The surface that the binder covers on this SnoaL-like domain-containing protein combines helices near the N-terminus with a stretch of β-strand and the loop that follows it. The binder is a 73-residue minibinder.

Target sequence: MDDIIASLLTRNLLEVFGERDPARRRRAIADLFAGDVVFADPHGRATGHAALDRQVEALLARAPGWSFRVAGPVQAVQEAGRLAWGFGPPGEAPRVTGLDVILVREGKIAALYTFLDPATDPAAGADARRIGQASPRPPSPRQERARGSIA

Starting binder sequence: MPFREENLVKTKVTRDPEGRLVFYKFYRVENVDGRPYYLVQTFPANPDDPDKPSPDNTLERISEAEFRRRVAQ

In silico complex, binder last:
């Protein structure tokens, strides 16, 4: 179990989230993920291979040239595992760091929860928000206040 | 793990701007479709013995062009 979990966590990072070729990425998704996988991060949730692929593609488009890197050992307990990672331009300190947690079912990832580490400065915070964004955000409540100027 | 010792192509040791040793292992690995991808594993100096690699490390995928350039140096 631990070897399977380590392989799934590492390959997800390198062969799915780290793969910019859509055909190669989709093949890796089919190999590593259950068909009904739930992927969740701070911005939202995706279910199934196609939705996962769209989330990865959108993420990579927001960070051209950036790479993922493994940052620490895998830890596993029963069907669950975790792996810390970094993300940013190659050859530099990572701009965003975080943690993937998976649940494994029948040798495949059935659930993937991605946590972002707290930002250490405003630039890191901006990077983390950009990376976590999956789609345009809805209008903020402040927009309602702006229309409250009644003459 | 997606790589084994037999995937190792090259090791290198350099110094960072602070003069500390940095150790690298370069791997060529085949994925599910039989096409290769390339990894660099980076080990900072061991804080208890600066002439040796730390057990801590990072593992990063790099392009084939970058791999060829770094291995050839």
């Amino acid at each position: 179990m631990d070897d399977i979990i380590a392989s799934l966590l590492t390959r997800n990072l390198l062969e799915v989230f780290g793969e910019r070729d859509p055909a190669r990425r989709r093949r890796a998704i089919a190999d590593l993920f259950a068909g009904d996988v739930v992927f969740a991060d701070p911005h939202g949730r995706a279910t199934g291979h196609a939705a996962l692929d769209r989330q990865v593609e959108a993420l990579l488009a927001r960070a051209p040239g950036w790479s993922f890197r493994v940052a620490g050992p895998v830890q596993a307990v029963q069907e669950a595992g975790r792996l810390a990672w970094g993300f940013g331009p190659p050859g530099e300190a990572p701009r965003v760091t975080g943690l993937d947690v998976i649940l494994v079912r029948e040798g495949k990832i059935a659930a993937l929860y991605t946590f972002l580490d707290p930002a250490t400065d405003p630039a890191a915070g901006a990077d983390a928000r950009r990376i976590g964004q999956a789609s345009p955000r809805p209008p903020s409540p402040r927009q309602e206040r702006a229309r409250g100027s009644i003459a | 793990m997606p790589f084994r010792e037999e995937n190792l192509v090259k090791t290198k040791v350099t110094r960072d701007p602070e003069g500390r040793l940095v150790f690298y292992k370069f791997y060529r690995v085949e994925n599910v479709d039989g096409r290769p991808y390339y990894l660099v594993q980076t080990f900072p100096a061991n804080p208890d013995d600066p002439d040796k690699p730390s057990p801590d490390n990072t593992l990063e995928r790099i392009s084939e062009a970058e791999f060829r350039r770094r291995v050839a140096q």

The target's helices contribute D3, A6, S7, T10, R11, L14, E15, R24, R27, A28 and D31, its strand R69, V70, A71 and G72, and its loop P73. Each variant is an edit to the parent, meaning the best binder so far, and is compared with it. All structures and outcomes here come from a structure prediction model rather than from measurement, so real binding may differ.

## Variant 1: D33E

The starting binder cannot be placed reliably on the target. What does lengthening an acidic loop residue with D33E do?

Prediction: The edit is computed to be unfavorable. Neither version settles into a dependable pose, so no contacts can explain the difference. The starting design remains the parent.

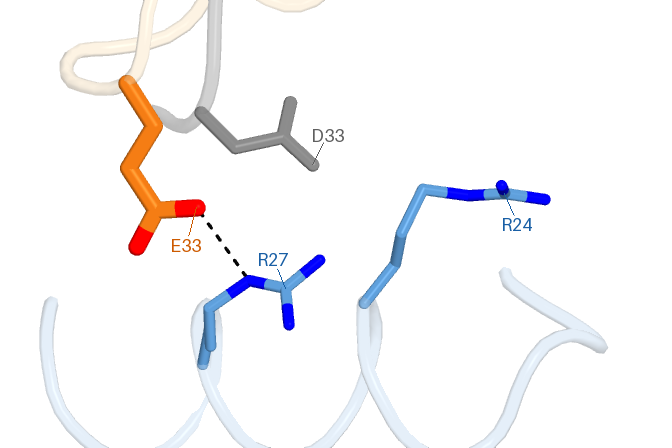
Binder edit D33E near target R24 and R27, with the old side chain in gray, the new one in orange and target residues in blue. The close-ups each come from a single predicted structure, whose polar contacts are dashed; the text counts only contacts that most of the models share.

## Variant 2: R35E

What follows when R35E reverses a charge on the binder's third strand?

Prediction: Predicted affinity rises. Where the parent has no reliable pose, this variant brings E35 into light contact with target R24. Replacing a positive charge with a negative one probably suits the patch formed by target R24 and R27. R35E is carried forward.

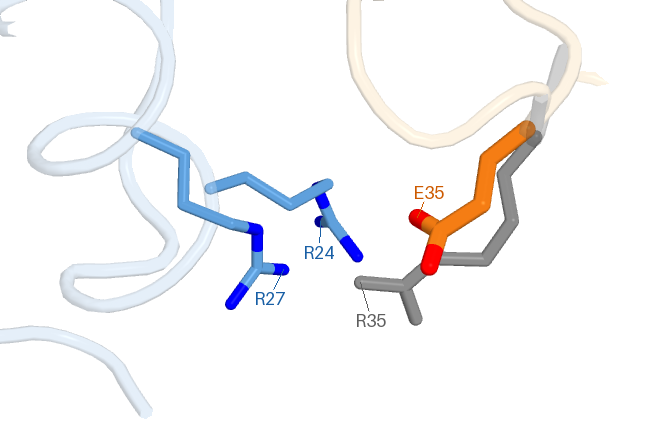
Binder edit R35E with target R24 and R27.

## Variant 3: T58V

T58V replaces a hydroxyl with a methyl group on the binder's fourth strand. Does so small a change matter?

Prediction: It is computed to be favorable. T58 only grazes target V70, whereas V58 rests against target R69. Valine keeps the branched shape that suits a strand and may be a better partner for the nonpolar part of the arginine. T58V joins the parent.

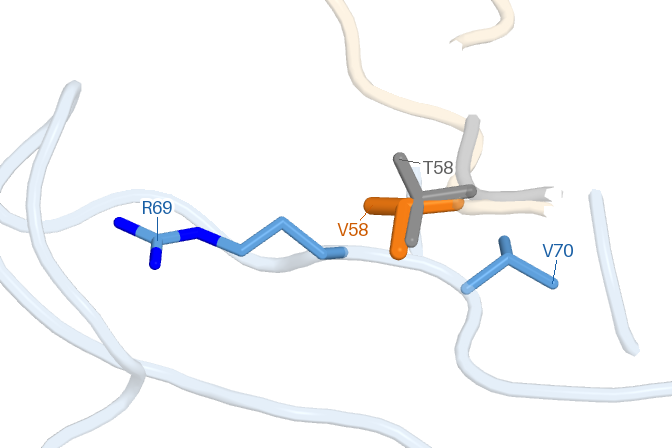
Binder edit T58V with target R69 and V70.

## Variant 4: N57F

How does the binder respond to N57F, which puts an aromatic ring at the neighboring position?

Prediction: Predicted affinity rises sharply. N57 just brushes target V70 and G72. F57 lies against target G72 and P73, and its backbone hydrogen bonds to that of G72. Glycine and proline offer a good surface for a flat ring, which may steady the pairing of the strands.

Elsewhere, binder M1 gains packing and a hydrogen bond with target S7, and binder F3 meets target T10. Binder D33 and E60 stop packing against target R27 and R69 respectively, and binder R61 loses its hydrogen bond to the target's L14 backbone. N57F is kept.

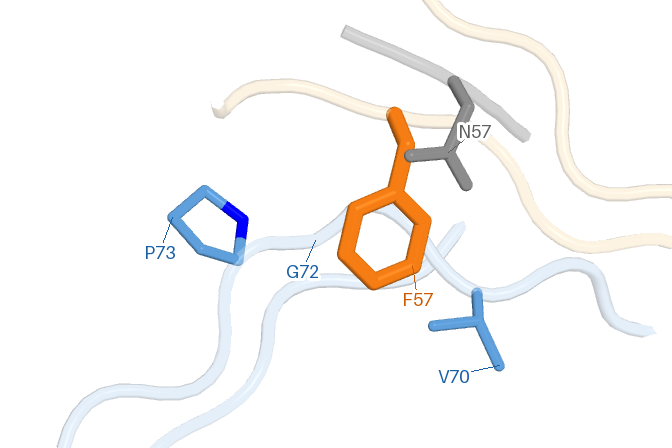
Binder edit N57F with target V70, G72 and P73.

## Variant 5: N31Y

What happens when N31Y turns an asparagine on the binder's second strand into an aromatic residue?

Prediction: Predicted affinity falls. N31 has only glancing contact with target E15 and R24, while Y31 packs against E15. Binder E60 and R61 gain contacts, but binder V32 leaves target R27 and A28, and binder M1 stops packing against target S7. The larger side chain may shift the binder at the expense of more useful contacts. N31 stays.

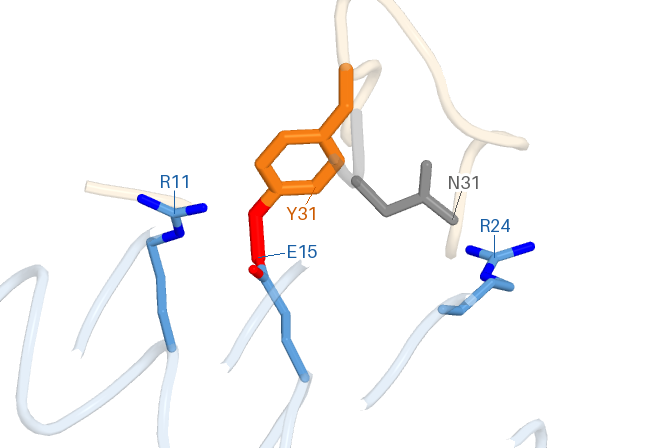
Binder edit N31Y with target R11, E15 and R24.

## Variant 6: D33Q

In the parent, binder D33 forms salt bridges with target R24 and R27. What is the effect of the neutral replacement D33Q?

Prediction: Predicted affinity is essentially unchanged. Q33 lies against the same arginines without salt bridges. Binder R61 pairs with target E19 but also nears the like charge of target R24, and binder V32 loses target A28. A charge at position 33 seems dispensable here, though gains and losses may cancel. The parent keeps D33.

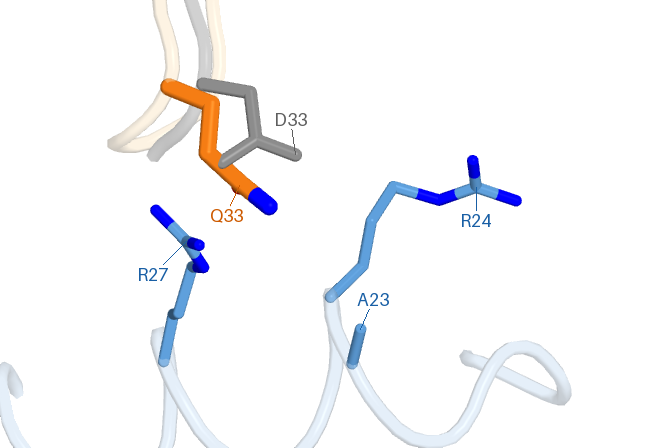
Binder edit D33Q with target A23, R24 and R27.

## Variant 7: P2D

How does P2D, an acid in place of proline near the binder's N-terminus, fare?

Prediction: The computed effect is unfavorable. P2 sits against target T10 and R11, but D2 finds no lasting partner, even with a charge opposite to that of R11. Binder M1 loses its backbone hydrogen bond to target S7, and binder Y37 comes off target L14. Proline's rigid ring probably helps hold the terminus in place. P2 is retained.

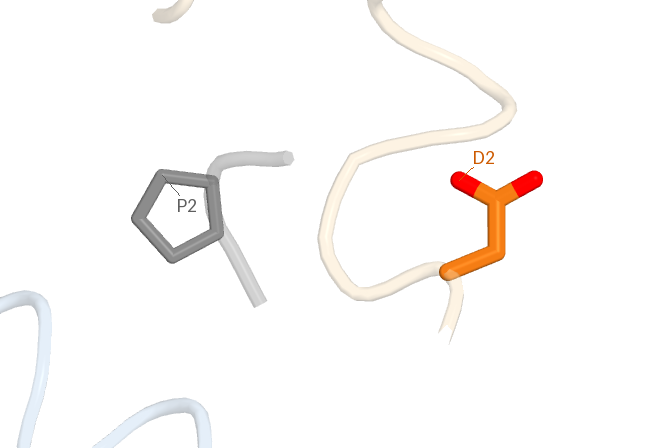
Binder edit P2D, with the old binder laid onto the new pose and no target residue close enough to be drawn.

## Variant 8: L59Y

L59Y places a larger, aromatic side chain on the binder's fourth strand. Which way does predicted affinity move?

Prediction: It falls steeply. Like L59, Y59 packs against target V70 and shares a backbone hydrogen bond with it, and it also reaches target T10. Binder E60 gains a salt bridge with target R69, but binder M1 loses its hydrogen bond to target S7, and binder D33 its salt bridge with target R24. The ring may fit poorly despite its extra reach. L59 stays.

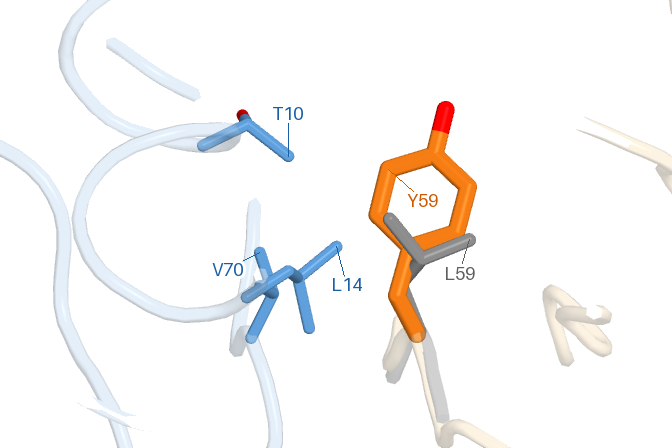
Binder edit L59Y with target T10, L14 and V70.

## Variant 9: F57L

F57L keeps the binder position hydrophobic but removes its ring. What is the result?

Prediction: The edit is computed to be strongly unfavorable. L57 merely skims target V70, A71 and G72, lacking phenylalanine's packing against G72 and P73 and its backbone hydrogen bond. Contacts along the target's helices also rearrange. Since both asparagine and leucine do much worse, the broad, flat ring appears to matter beyond hydrophobicity alone. F57 remains.

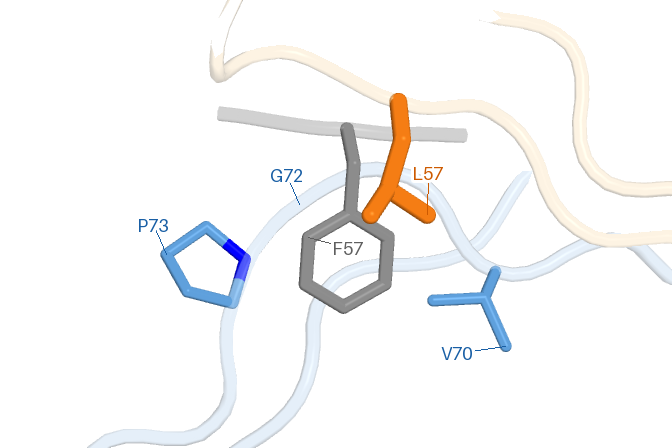
Binder edit F57L with target V70, G72 and P73.

## Variant 10: D33I

What does a branched hydrocarbon in the binder's loop, introduced by D33I, bring?

Prediction: Predicted affinity falls. I33 touches target R27, but the salt bridges with R24 and R27 are gone. New contacts elsewhere, including a salt bridge from binder R4 to target D3, do not make up the difference. As glutamine is tolerated, the arginines may prefer a polar neighbor, though the earlier D33E result suggests that polarity is no guarantee. D33 is kept.

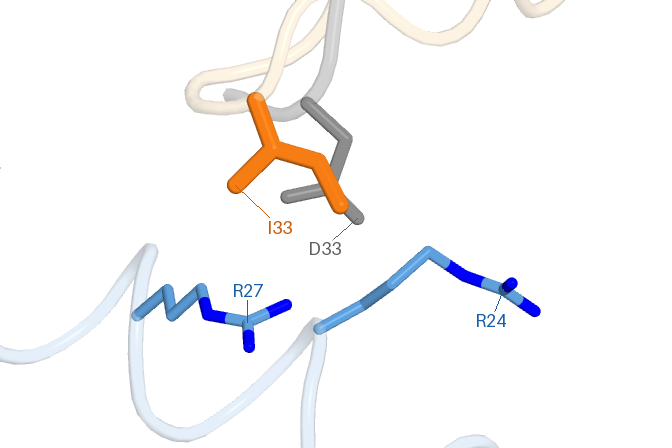
Binder edit D33I with target R24 and R27.

## Variant 11: Y37H

Y37H puts a smaller, more polar ring on the binder's third strand. How does it compare with the parent?

Prediction: This exchange is computed to be unfavorable. Y37 lies against target L14 and E15 and hydrogen bonds to E15, whereas H37 hardly reaches E15. Binder M1 also loses its hydrogen bond to target S7. Histidine is probably too short to supply both packing and bonding, and Y37 stays.

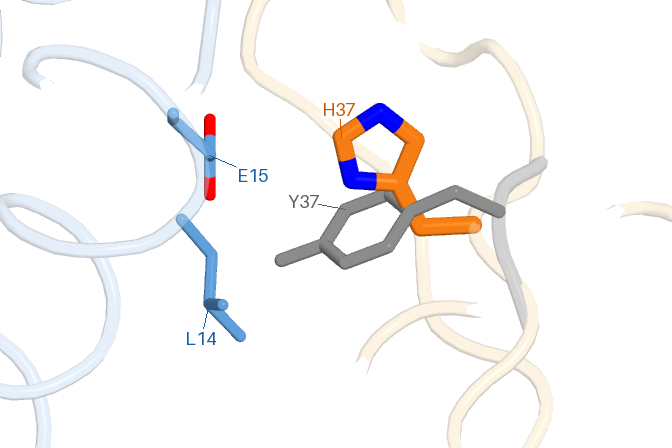
Binder edit Y37H with target L14 and E15.

## Variant 12: L59F

What if binder position 59 receives a ring without tyrosine's hydroxyl, as in L59F?

Prediction: There is a large fall in predicted affinity. F59 preserves the packing and backbone hydrogen bond with target V70, and binder E60 gains a salt bridge with target R69, so the contacts do not explain the loss. The hydroxyl seems unlikely to be the sole problem in L59Y. The parent is unchanged.

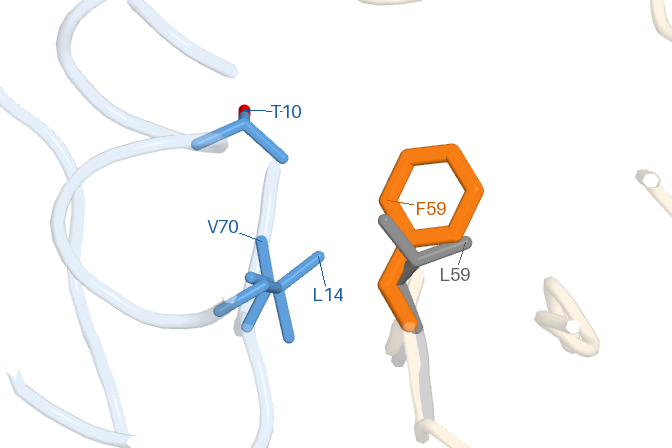
Binder edit L59F with target T10, L14 and V70.

## Variant 13: E35Y

Both acids and aromatic rings can interact with arginine. What does E35Y do opposite target R24?

Prediction: Predicted affinity falls sharply. Y35 leans on R24 in place of the salt bridge made by E35, and binder D33 loses its own bridge to R24. Binder R61 gains links to target L14 and E19, without rescuing the variant. With glutamate ahead of both arginine and tyrosine, negative charge is probably what counts here. E35 is retained.

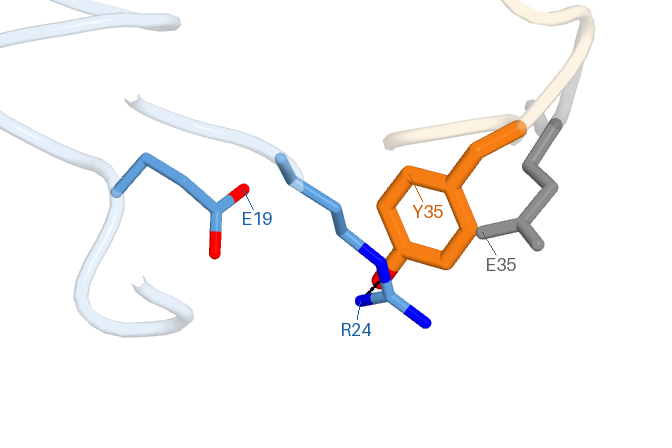
Binder edit E35Y with target E19 and R24.

## Variant 14: V32E

V32E adds another acid to the binder loop facing the target's arginines. What is the outcome?

Prediction: The added charge is computed to be unfavorable. V32 nestles against target R27, A28 and D31. Of these, E32 keeps only D31, which puts like charges close together. Binder D33 loses its bridge to target R24, and binder Y37 its packing against target L14. Repulsion and lost packing likely outweigh new contacts from binder E60 and R61. V32 stays.

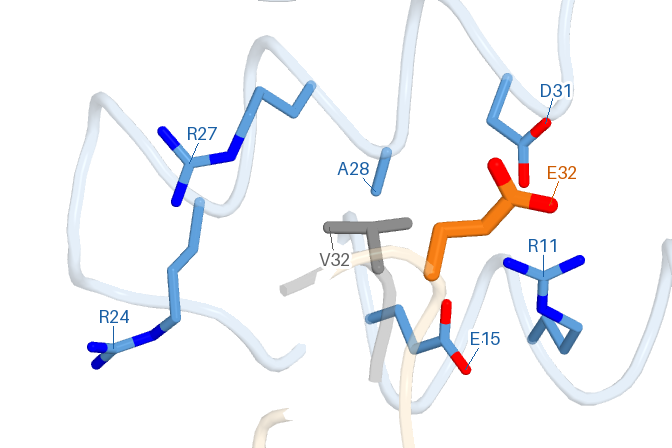
Binder edit V32E with target R11, E15, R24, R27, A28 and D31.

## Variant 15: L59Q

How does the binder take L59Q, a flexible polar side chain close to leucine in size?

Prediction: Predicted affinity falls by a wide margin. Q59 keeps the packing and backbone hydrogen bond with target V70, so the contacts offer no explanation. Taken with L59Y and L59F, the result suggests that this position needs both leucine's nonpolar character and its shape. L59 remains.

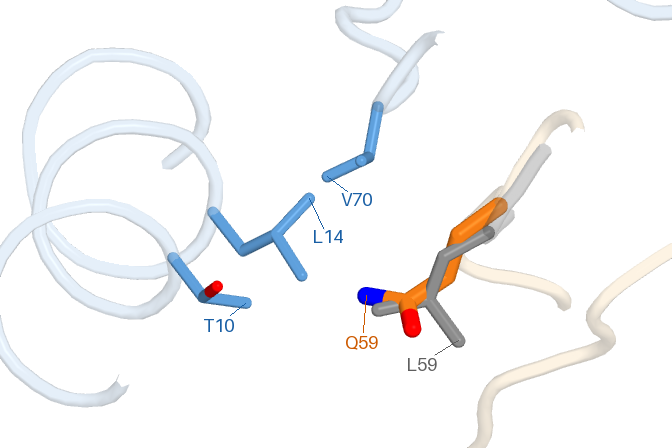
Binder edit L59Q with target T10, L14 and V70.

## Variant 16: R61V

R61V sets a small hydrophobic residue on the binder's fourth strand, near target L14. What follows?

Prediction: The computed effect is strongly unfavorable. V61 packs against L14, which R61 only brushes, and binder E60 gains a salt bridge with target R69. Binder Y37, however, loses its own packing against L14. That trade or the loss of charge may contribute, but the contacts do not clearly account for so large a fall. R61 is kept.

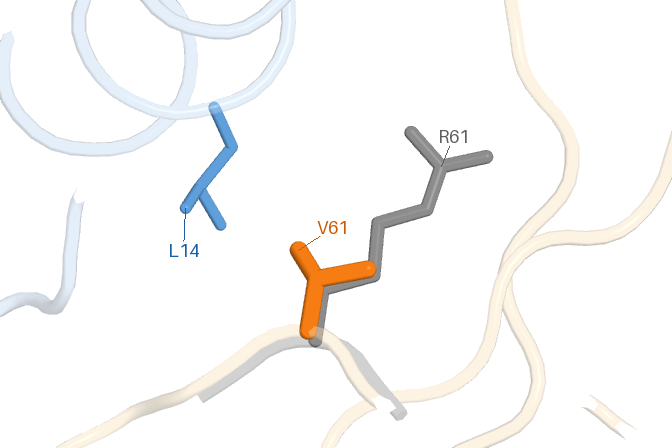
Binder edit R61V with target L14.

## What the target wants from a binder

The best design is variant 4, which carries R35E/N57F/T58V. Its predicted affinity is far above that of the start, and its interface is modelled with confidence.

Final binder sequence: MPFREENLVKTKVTRDPEGRLVFYKFYRVENVDGEPYYLVQTFPANPDDPDKPSPDFVLERISEAEFRRRVAQ

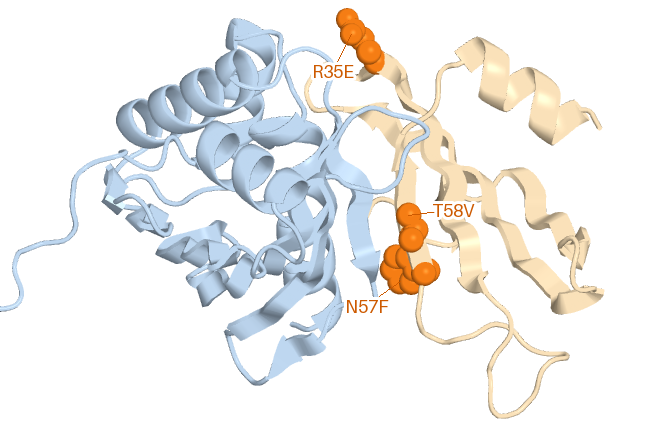
The whole final complex, with the target in pale blue, the binder in pale orange and the side chains that differ from the start as orange spheres.

Along the target's strand, the predictions favor backbone pairing supported by well-fitted nonpolar side chains. Binder F57 supplies an aromatic ring against target G72 and P73, binder V58 a small branched group against target R69, and binder L59 an aliphatic chain against target V70.

On the helices, they favor an acid at binder position 35 facing target R24, and aspartate or glutamine at position 33 beside target R24 and R27. Binder V32 offers a compact, uncharged surface near target D31. Binder Y37 spans target L14 and E15, with binder L39 also covering L14. The binder's M1, P2 and F3 lie along the target's first helix, with proline preferred to aspartate at position 2.

The predictions argue against removing the ring at binder position 57, placing an aromatic or glutamine at 59, giving up the acid at 35, or exchanging R61 for valine. Smaller penalties attend tyrosine at 31, an acid at 32, isoleucine at 33 and histidine at 37. Several unfavorable edits add contacts, so matching local shape and charge appears to matter more than simply touching more of the target.